Reshaping a minibinder for a Campylobacter mobilisation domain protein

The starting design is a 68-residue minibinder that lays two helices along a largely helical face of its target, a bacterial mobilisation domain-containing protein from Campylobacter. Every structure and change in binding described here is computed, not measured.

Target sequence: MSSEKIKKRKVTKVITKRLRLSNAEWLVINDKLQESGLTFSKFALRAMLSKQIYAPIMRELLAELSRHGQNMNQIAAKLNSGQSLDRVGIEIIADDNDVLHKVYEALCK

Starting binder sequence: SYEGLSDEELDEKALKMLKEEIKLAKEVVKLAEKDVEKDAGDEEKKKNAEEILEQAQKQLALLIMFVQ

The two are predicted to dock like this:
């Protein structure tokens, strides 16, 4: 069997949720929808996925940057003083980098 | 906790921290490179310094990707 072409996989949408809106809510949403140039389905998915995911992921990024910076400051201080580094300190940095990489992947999806 | 910040405030804080962390990561890379050379005669110390260098280089690359 040839692997020359990767078969495109259609995503089947199987879940339907309903949202009730006031007239005022719809007027605001519809204005944004018209400006976007998207179908309602695409518009709603982008708004719900991007907005809700973005803030929690960014808060996690800030927390991880703070932790990693504190750990890296300690490593820099030890290296400047000529102290030896131990295995526990190395593992902490490696673990922090793994978490940071996962946060990056979450932001890029 | 960064609860209550707007998206713009979160972006601004993240960019500032990323720039600071990039400077720090560059410094740690340089210091770790010197330690690898200094510790060439001690395999355990050299291995530890090489692992710190590797992790600092990974951190620098990740931070740069966030900024781009």
């Amino acid at each position: 069997m040839s692997s020359e072409k990767i078969k495109k996989r259609k995503v089947t949408k199987v879940i339907t949720k309903r949202l009730r809106l006031s007239n005022a809510e719809w007027l605001v949403i519809n204005d944004k929808l018209q400006e976007s140039g998207l179908t309602f389905s695409k518009f709603a998915l982008r708004a719900m996925l991007s907005k809700q995911i973005y803030a929690p992921i960014m808060r996690e990024l800030l927390a991880e940057l703070s932790r990693h910076g504190q750990n890296m400051n300690q490593i820099a201080a030890k290296l400047n003083s000529g102290q030896s580094l131990d295995r526990v300190g190395i593992e902490i940095i490696a673990d922090d980098n793994d978490v940071l990489h996962k946060v990056y992947e979450a932001l890029c999806k | 906790s960064y609860e209550g910040l707007s998206d713009e405030e979160l972006d601004e804080k993240a960019l500032k921290m990323l720039k600071e962390e990039i400077k720090l990561a560059k410094e740690v890379v340089k210091l770790a490179e010197k330690d690898v050379e200094k510790d060439a005669g001690d395999e355990e110390k050299k291995k530890n310094a090489e692992e710190i260098l590797e992790q600092a280089q990974k951190q620098l690359a990740l931070l740069i990707m966030f900024v781009q």

The binder's first helix follows the target from K51 to N80, and its second runs back along target residues L85 to L107. Each candidate carries edits to the binder and is compared with the incumbent, the best design so far.

On the binder's first helix, D11 hydrogen-bonds to target Y54 and L18 rests against target L65. Should D11F+L18Y be avoided?

Yes, predicted binding drops sharply, and the starting design stays. The candidate cannot be placed reliably on the target, so there are no new contacts to interpret. A lost hydrogen bond or crowding by either aromatic ring could be responsible.

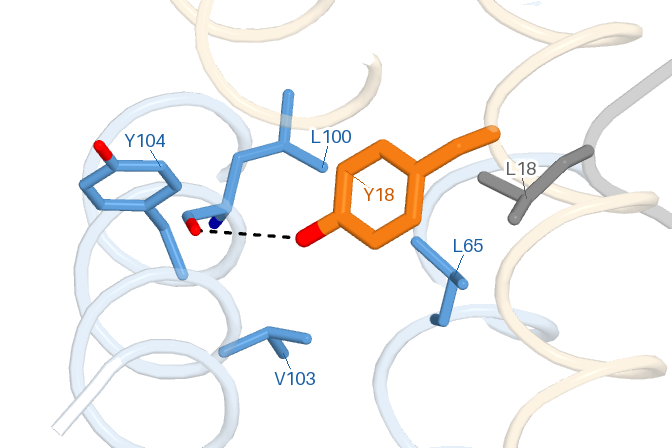
L18Y near target L65, L100, V103 and Y104, with the old side chain gray, the new one orange and target residues blue. In every panel, a dashed line is a polar contact in that particular model; the text goes by what most predictions agree on, which may be fewer bonds.

Binder E21 touches target L65 and hydrogen-bonds to the backbone of G69, while binder Q59 bonds to target H68 and touches M72 and N97. Will the target be bound less tightly after E21I+Q59W?

Yes, much less tightly, by prediction. I21 meets target L65, G69 and M72, and W59 bonds to target H68 and N97 while also reaching I75, I93 and D96. Binder D11 stops leaning on target Y54. The added contacts do not explain the loss; tryptophan may be too bulky, but neither edit is tested alone.

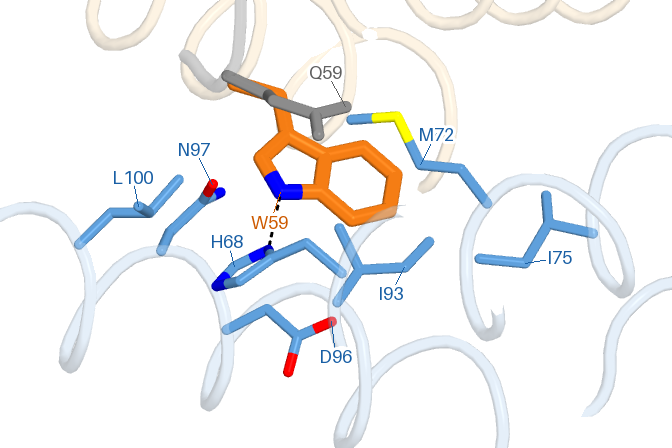
Q59W among target H68, M72, I75, I93, D96 and N97.

On the second helix, binder E51 forms a salt bridge with target R87 and touches I90. Binder Q55 lies against target I93 and A94 and hydrogen-bonds to N97. Say we engineer E51L+Q55T into the binder: gain, loss, or no real change?

No real change is predicted, and the edits are not kept. The salt bridge and the side-chain bond to target N97 disappear, while the nonpolar contacts and a backbone bond to N97 remain. This suggests that those two polar links contribute little.

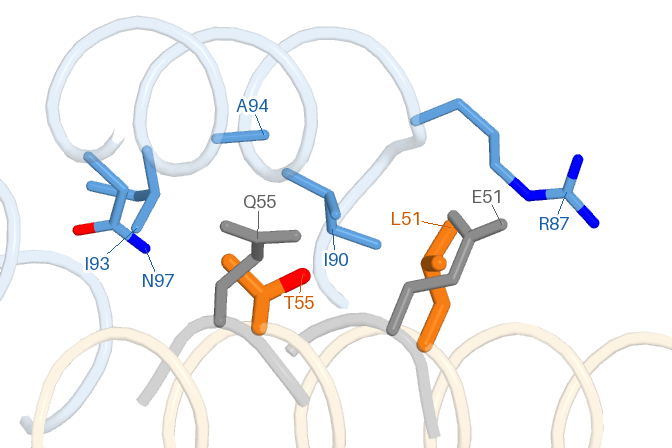
E51L+Q55T beside target R87, I90, I93, A94 and N97.

Near the binder's end, M65 touches target Y104, and F66 nestles among target L61, L100, V103, Y104 and L107. Is M65K+F66I favourable or unfavourable for binding?

Unfavourable, in the prediction. K65 still touches target Y104, but I66 reaches only L100 and Y104. New contacts from binder A14 and L63 do not make up the difference. Poorer filling of the hydrophobic patch is a likely cause, although the lysine may share the blame.

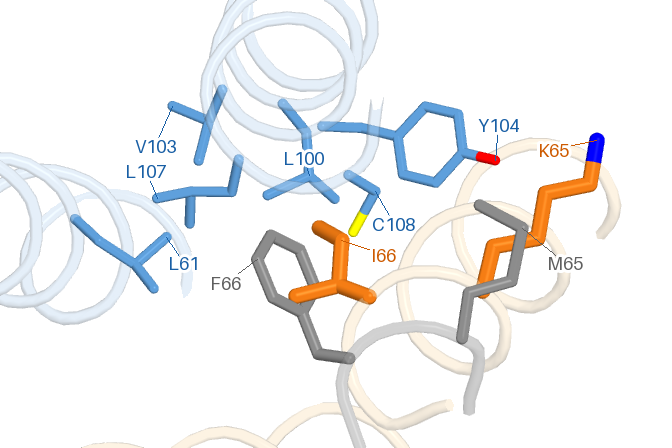
M65K+F66I with target L61, L100, V103, Y104 and L107.

Binder D7 makes a salt bridge with target K51 and touches Y54, and binder Q55 meets target I93, A94 and N97. We need a binder at least as good as the incumbent. Does D7E+Q55L clear that bar?

Yes, it is predicted to surpass it, and it becomes the incumbent. E7 touches target K51 and Y54 without the salt bridge. L55 keeps its neighbours and its backbone bond to target N97, but loses the side-chain bond. Binder L10 also reaches target R59. Leucine may suit its nonpolar surroundings, yet the contacts offer no clear explanation, and neither edit can take the credit alone.

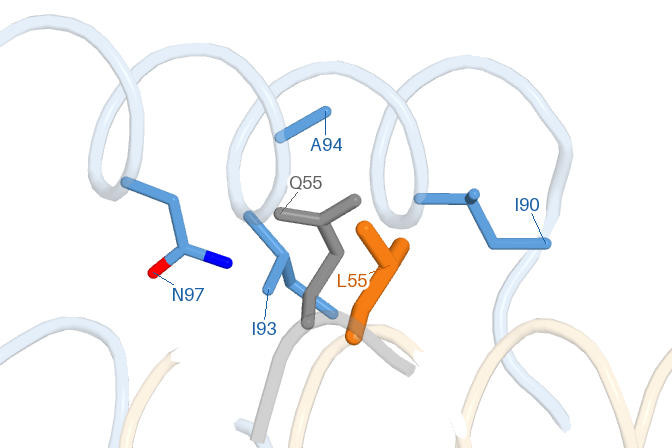
Q55L against target I90, I93, A94 and N97.

Binder E7 now lies beside target K51 and Y54, while binder Q59 hydrogen-bonds to target H68 and N97 and touches M72. Does E7D+Q59R push affinity up or down?

Neither direction, it seems from the prediction, so the incumbent stays. D7 keeps the same neighbours, whereas R59 loses the hydrogen bonds and retains only target M72. New contacts elsewhere, including binder D35 with target L79, may compensate.

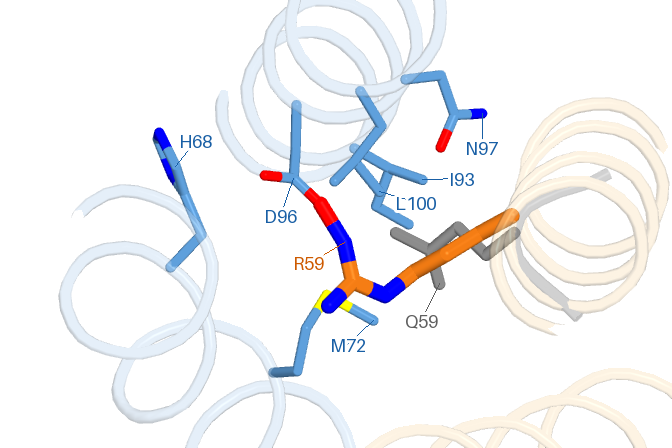
Q59R near target H68, M72, D96 and N97.

In the incumbent, binder F66 sits against target L61, L100, Y104 and L107. Should F66I on its own be avoided?

Yes, modelled binding drops. I66 touches only target Y104, and a new hydrogen bond from binder E27 to target N80 does not rescue it. This candidate isolates the cost of replacing phenylalanine, whose broad ring probably spans a patch that the shorter, branched isoleucine cannot cover.

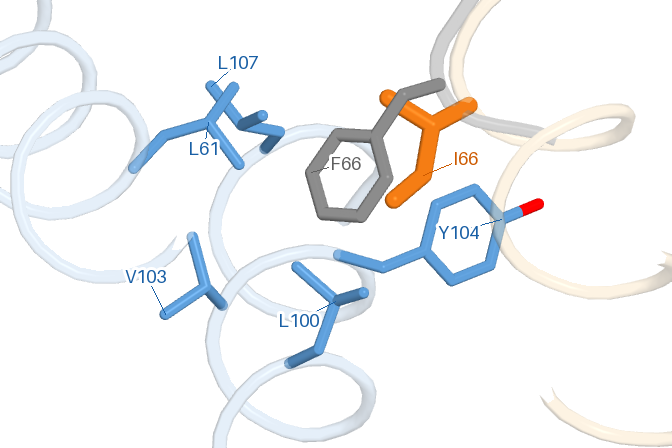
F66I among target L61, L100, V103, Y104 and L107.

Binder E21 lies against target L65 and G69. Will the target be bound less tightly after E21D?

No, about equally tightly, as computed, and the edit is not kept. D21 still touches target L65 and now hydrogen-bonds to H68. The position appears to accept a shorter acid, though the new bond brings no evident net benefit.

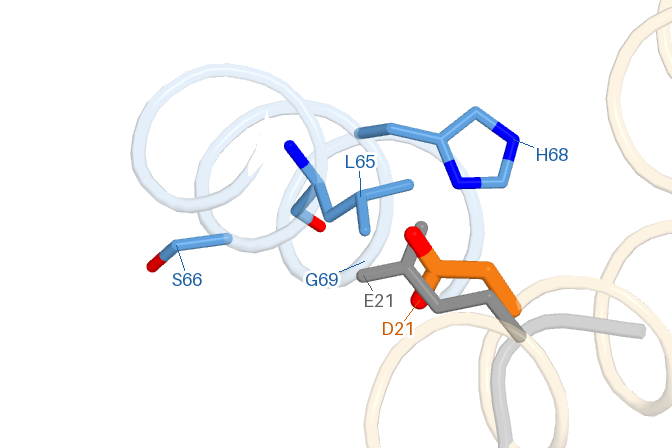
E21D beside target L65, S66, H68 and G69.

Binder E21 again starts against target L65 and G69, and binder I52 touches target L85 and I90. Say we introduce E21N+I52L: gain, loss, or no real change?

A predicted gain, and both edits carry forward. N21 hydrogen-bonds to the backbone of target L65 and touches H68. L52 keeps target L85 and trades I90 for I75, while binder K45 reaches target S84. A neutral amide may be easier to bury than an acid, and leucine may fit its hydrophobic site better, but their contributions cannot be separated.

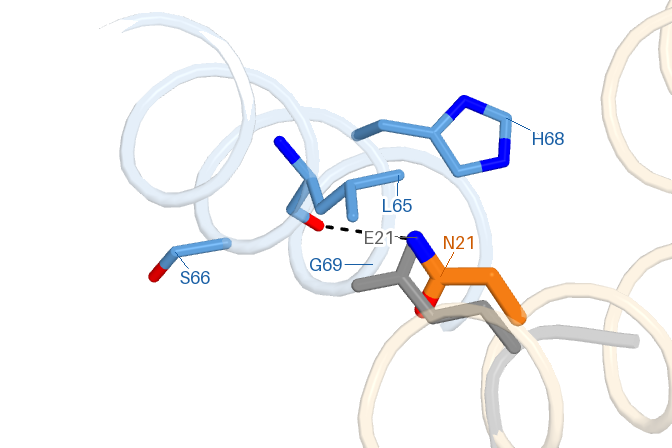
E21N with target L65, S66, H68 and G69.

Binder L55 now touches target A94 and makes a backbone hydrogen bond to N97. Is the reversal L55Q favourable or unfavourable?

Neither; it looks neutral in the prediction, and leucine stays. Q55 regains target I93 and the side-chain bond to N97, while binder N48 loses a bond to target R87. Leucine therefore seems dispensable here, despite arriving in an improved candidate.

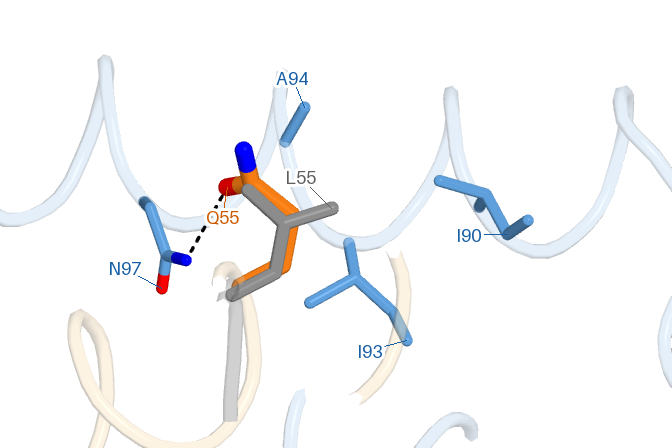
L55Q against target I90, I93, A94 and N97.

Binder L10 fits against target A55, M58 and R59, and binder N48 hydrogen-bonds to target R87 and touches I90. Is L10I+N48E at least as good as the incumbent?

No, its predicted binding falls short. I10 retains only target M58, and E48 keeps target I90 but forms no bond to R87, despite their opposite charges. Branching nearer the backbone may spoil the fit at position 10, though either edit could cause the loss.

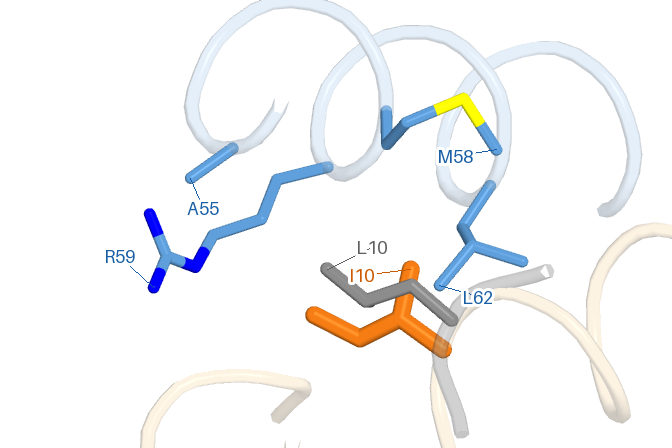
L10I near target A55, M58, R59 and L62.

Binder E27 only grazes target A76 and N80. Would you expect E27T to move affinity up or down?

Neither way, according to the prediction, and the incumbent stays. T27 makes no lasting contact with the target, so there is probably little to lose at this edge of the interface.

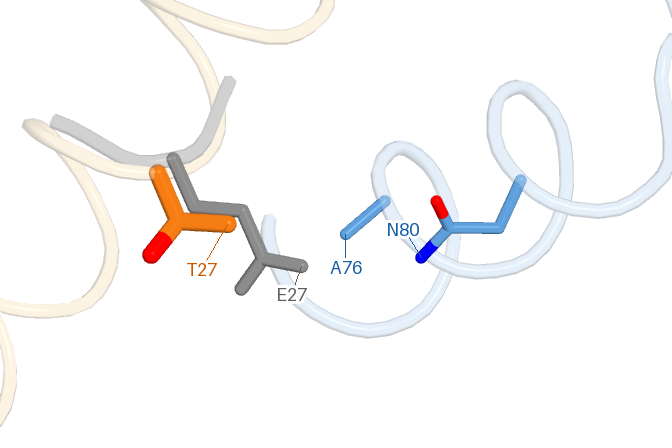
E27T beside target A76 and N80.

Another edit to binder E27 keeps its charge but shortens the side chain that brushes target A76 and N80. Should E27D be avoided?

Not necessarily; it is predicted to be neutral, though it is not kept. D27 also has no consistent hold on the target, suggesting that neither length nor charge matters much here.

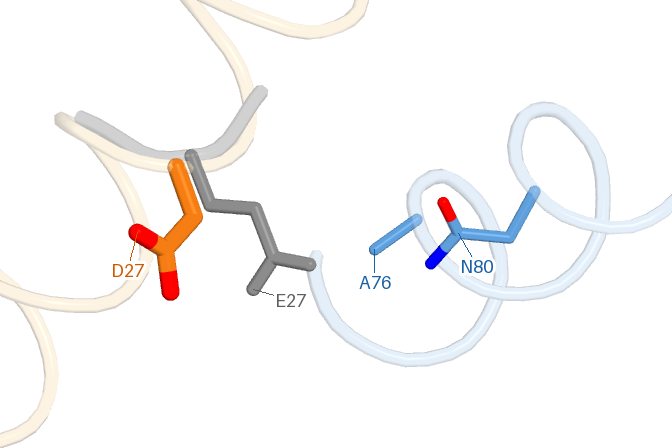
E27D beside target A76 and N80.

Binder E3, in the opening loop, lightly brushes target R59, and binder L55 meets target A94 and N97. Will the target be bound less tightly after E3P+L55I?

No, modelled binding is about as tight, and the incumbent stays. P3 remains peripheral, and I55 adds target I93. Binder Y2 gains a backbone hydrogen bond to target R59, while binder Q59 loses its bond to target N97. Both edited positions appear tolerant.

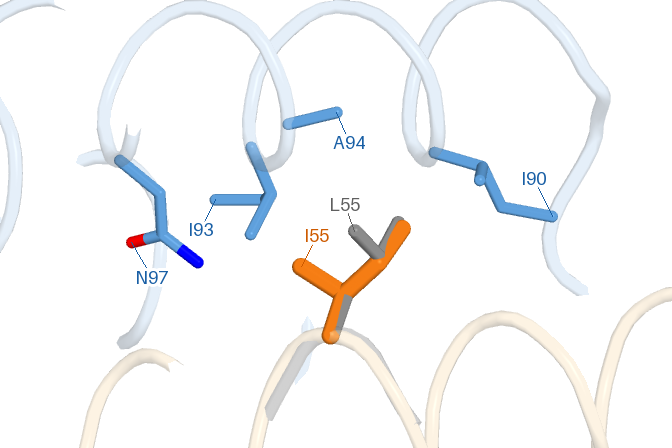
L55I with target I90, I93, A94 and N97.

Binder Q59 presses against target H68, M72 and N97, hydrogen-bonding to the histidine and the asparagine. Say we make Q59S: gain, loss, or no real change?

A computed gain, making this candidate the incumbent. S59 keeps both hydrogen bonds while giving up glutamine's close packing. The improvement belongs to this single edit, perhaps because serine satisfies the same polar partners with less crowding and less flexibility to lose on binding.

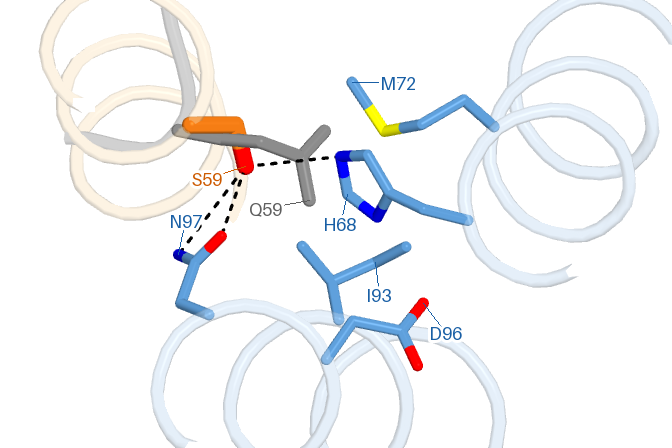
Q59S among target H68, M72, I93, D96 and N97.

Binder L10 rests on target A55, M58 and R59, and binder S59 bonds to target H68 and N97. Is L10D+S59E favourable or unfavourable?

Strongly unfavourable, by prediction. D10 touches target M58 and L62 but loses A55 and R59, and binder Y2 lets go of target R59 and L62. E59 keeps the bond to target H68 but not to N97. Burying an acid in place of leucine is probably costly, as may be placing another near target D96, but neither effect is isolated.

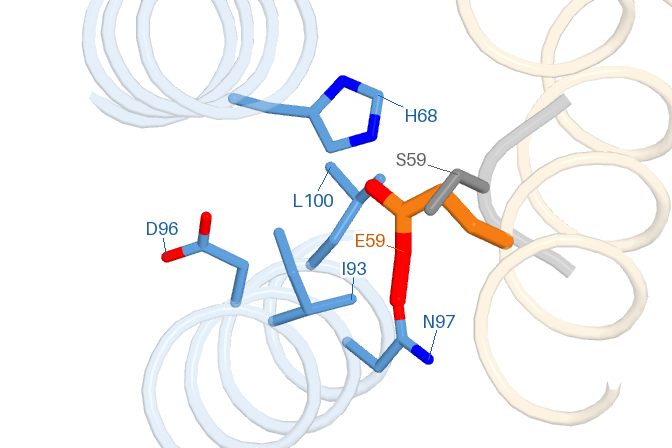
S59E near target H68, I93, D96 and N97.

The best design overall carries D7E+E21N+I52L+Q55L+Q59S. It is predicted to bind far better than the start, and its interface is modelled with confidence.

Final binder sequence: SYEGLSEEELDEKALKMLKENIKLAKEVVKLAEKDVEKDAGDEEKKKNAEELLELAQKSLALLIMFVQ

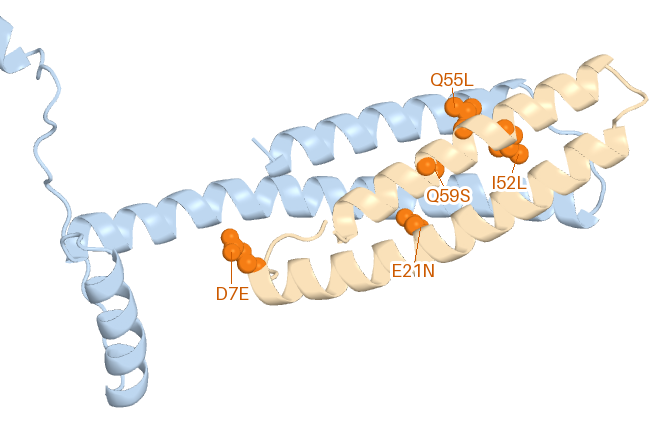
The final complex, with the target pale blue, the binder pale orange and side chains that differ from the start as orange spheres.

The predictions favour a long hydrophobic seam with compact polar residues at its centre. The clearest evidence supports phenylalanine at binder position 66, covering the target patch around L100 and Y104, and serine at 59, bridging target H68 and N97. Binder N21, bonded to the target backbone, and L52, against target I75 and L85, are favoured as a pair. Binder L10, D11, L18 and N48 seem worth keeping, although they change only in paired edits. Binder M17, L24, V28 and L31 line the seam but are untested.

Binder positions 27 and 55 accept varied side chains, and the salt bridges from positions 7 and 51 appear dispensable. The predictions argue against isoleucine at 66 and, most strongly, against the combinations that put aromatic rings at 11 and 18, isoleucine at 21 with tryptophan at 59, or acids at 10 and 59. On this target, they reward side chains that fit their sites over those that simply touch more residues.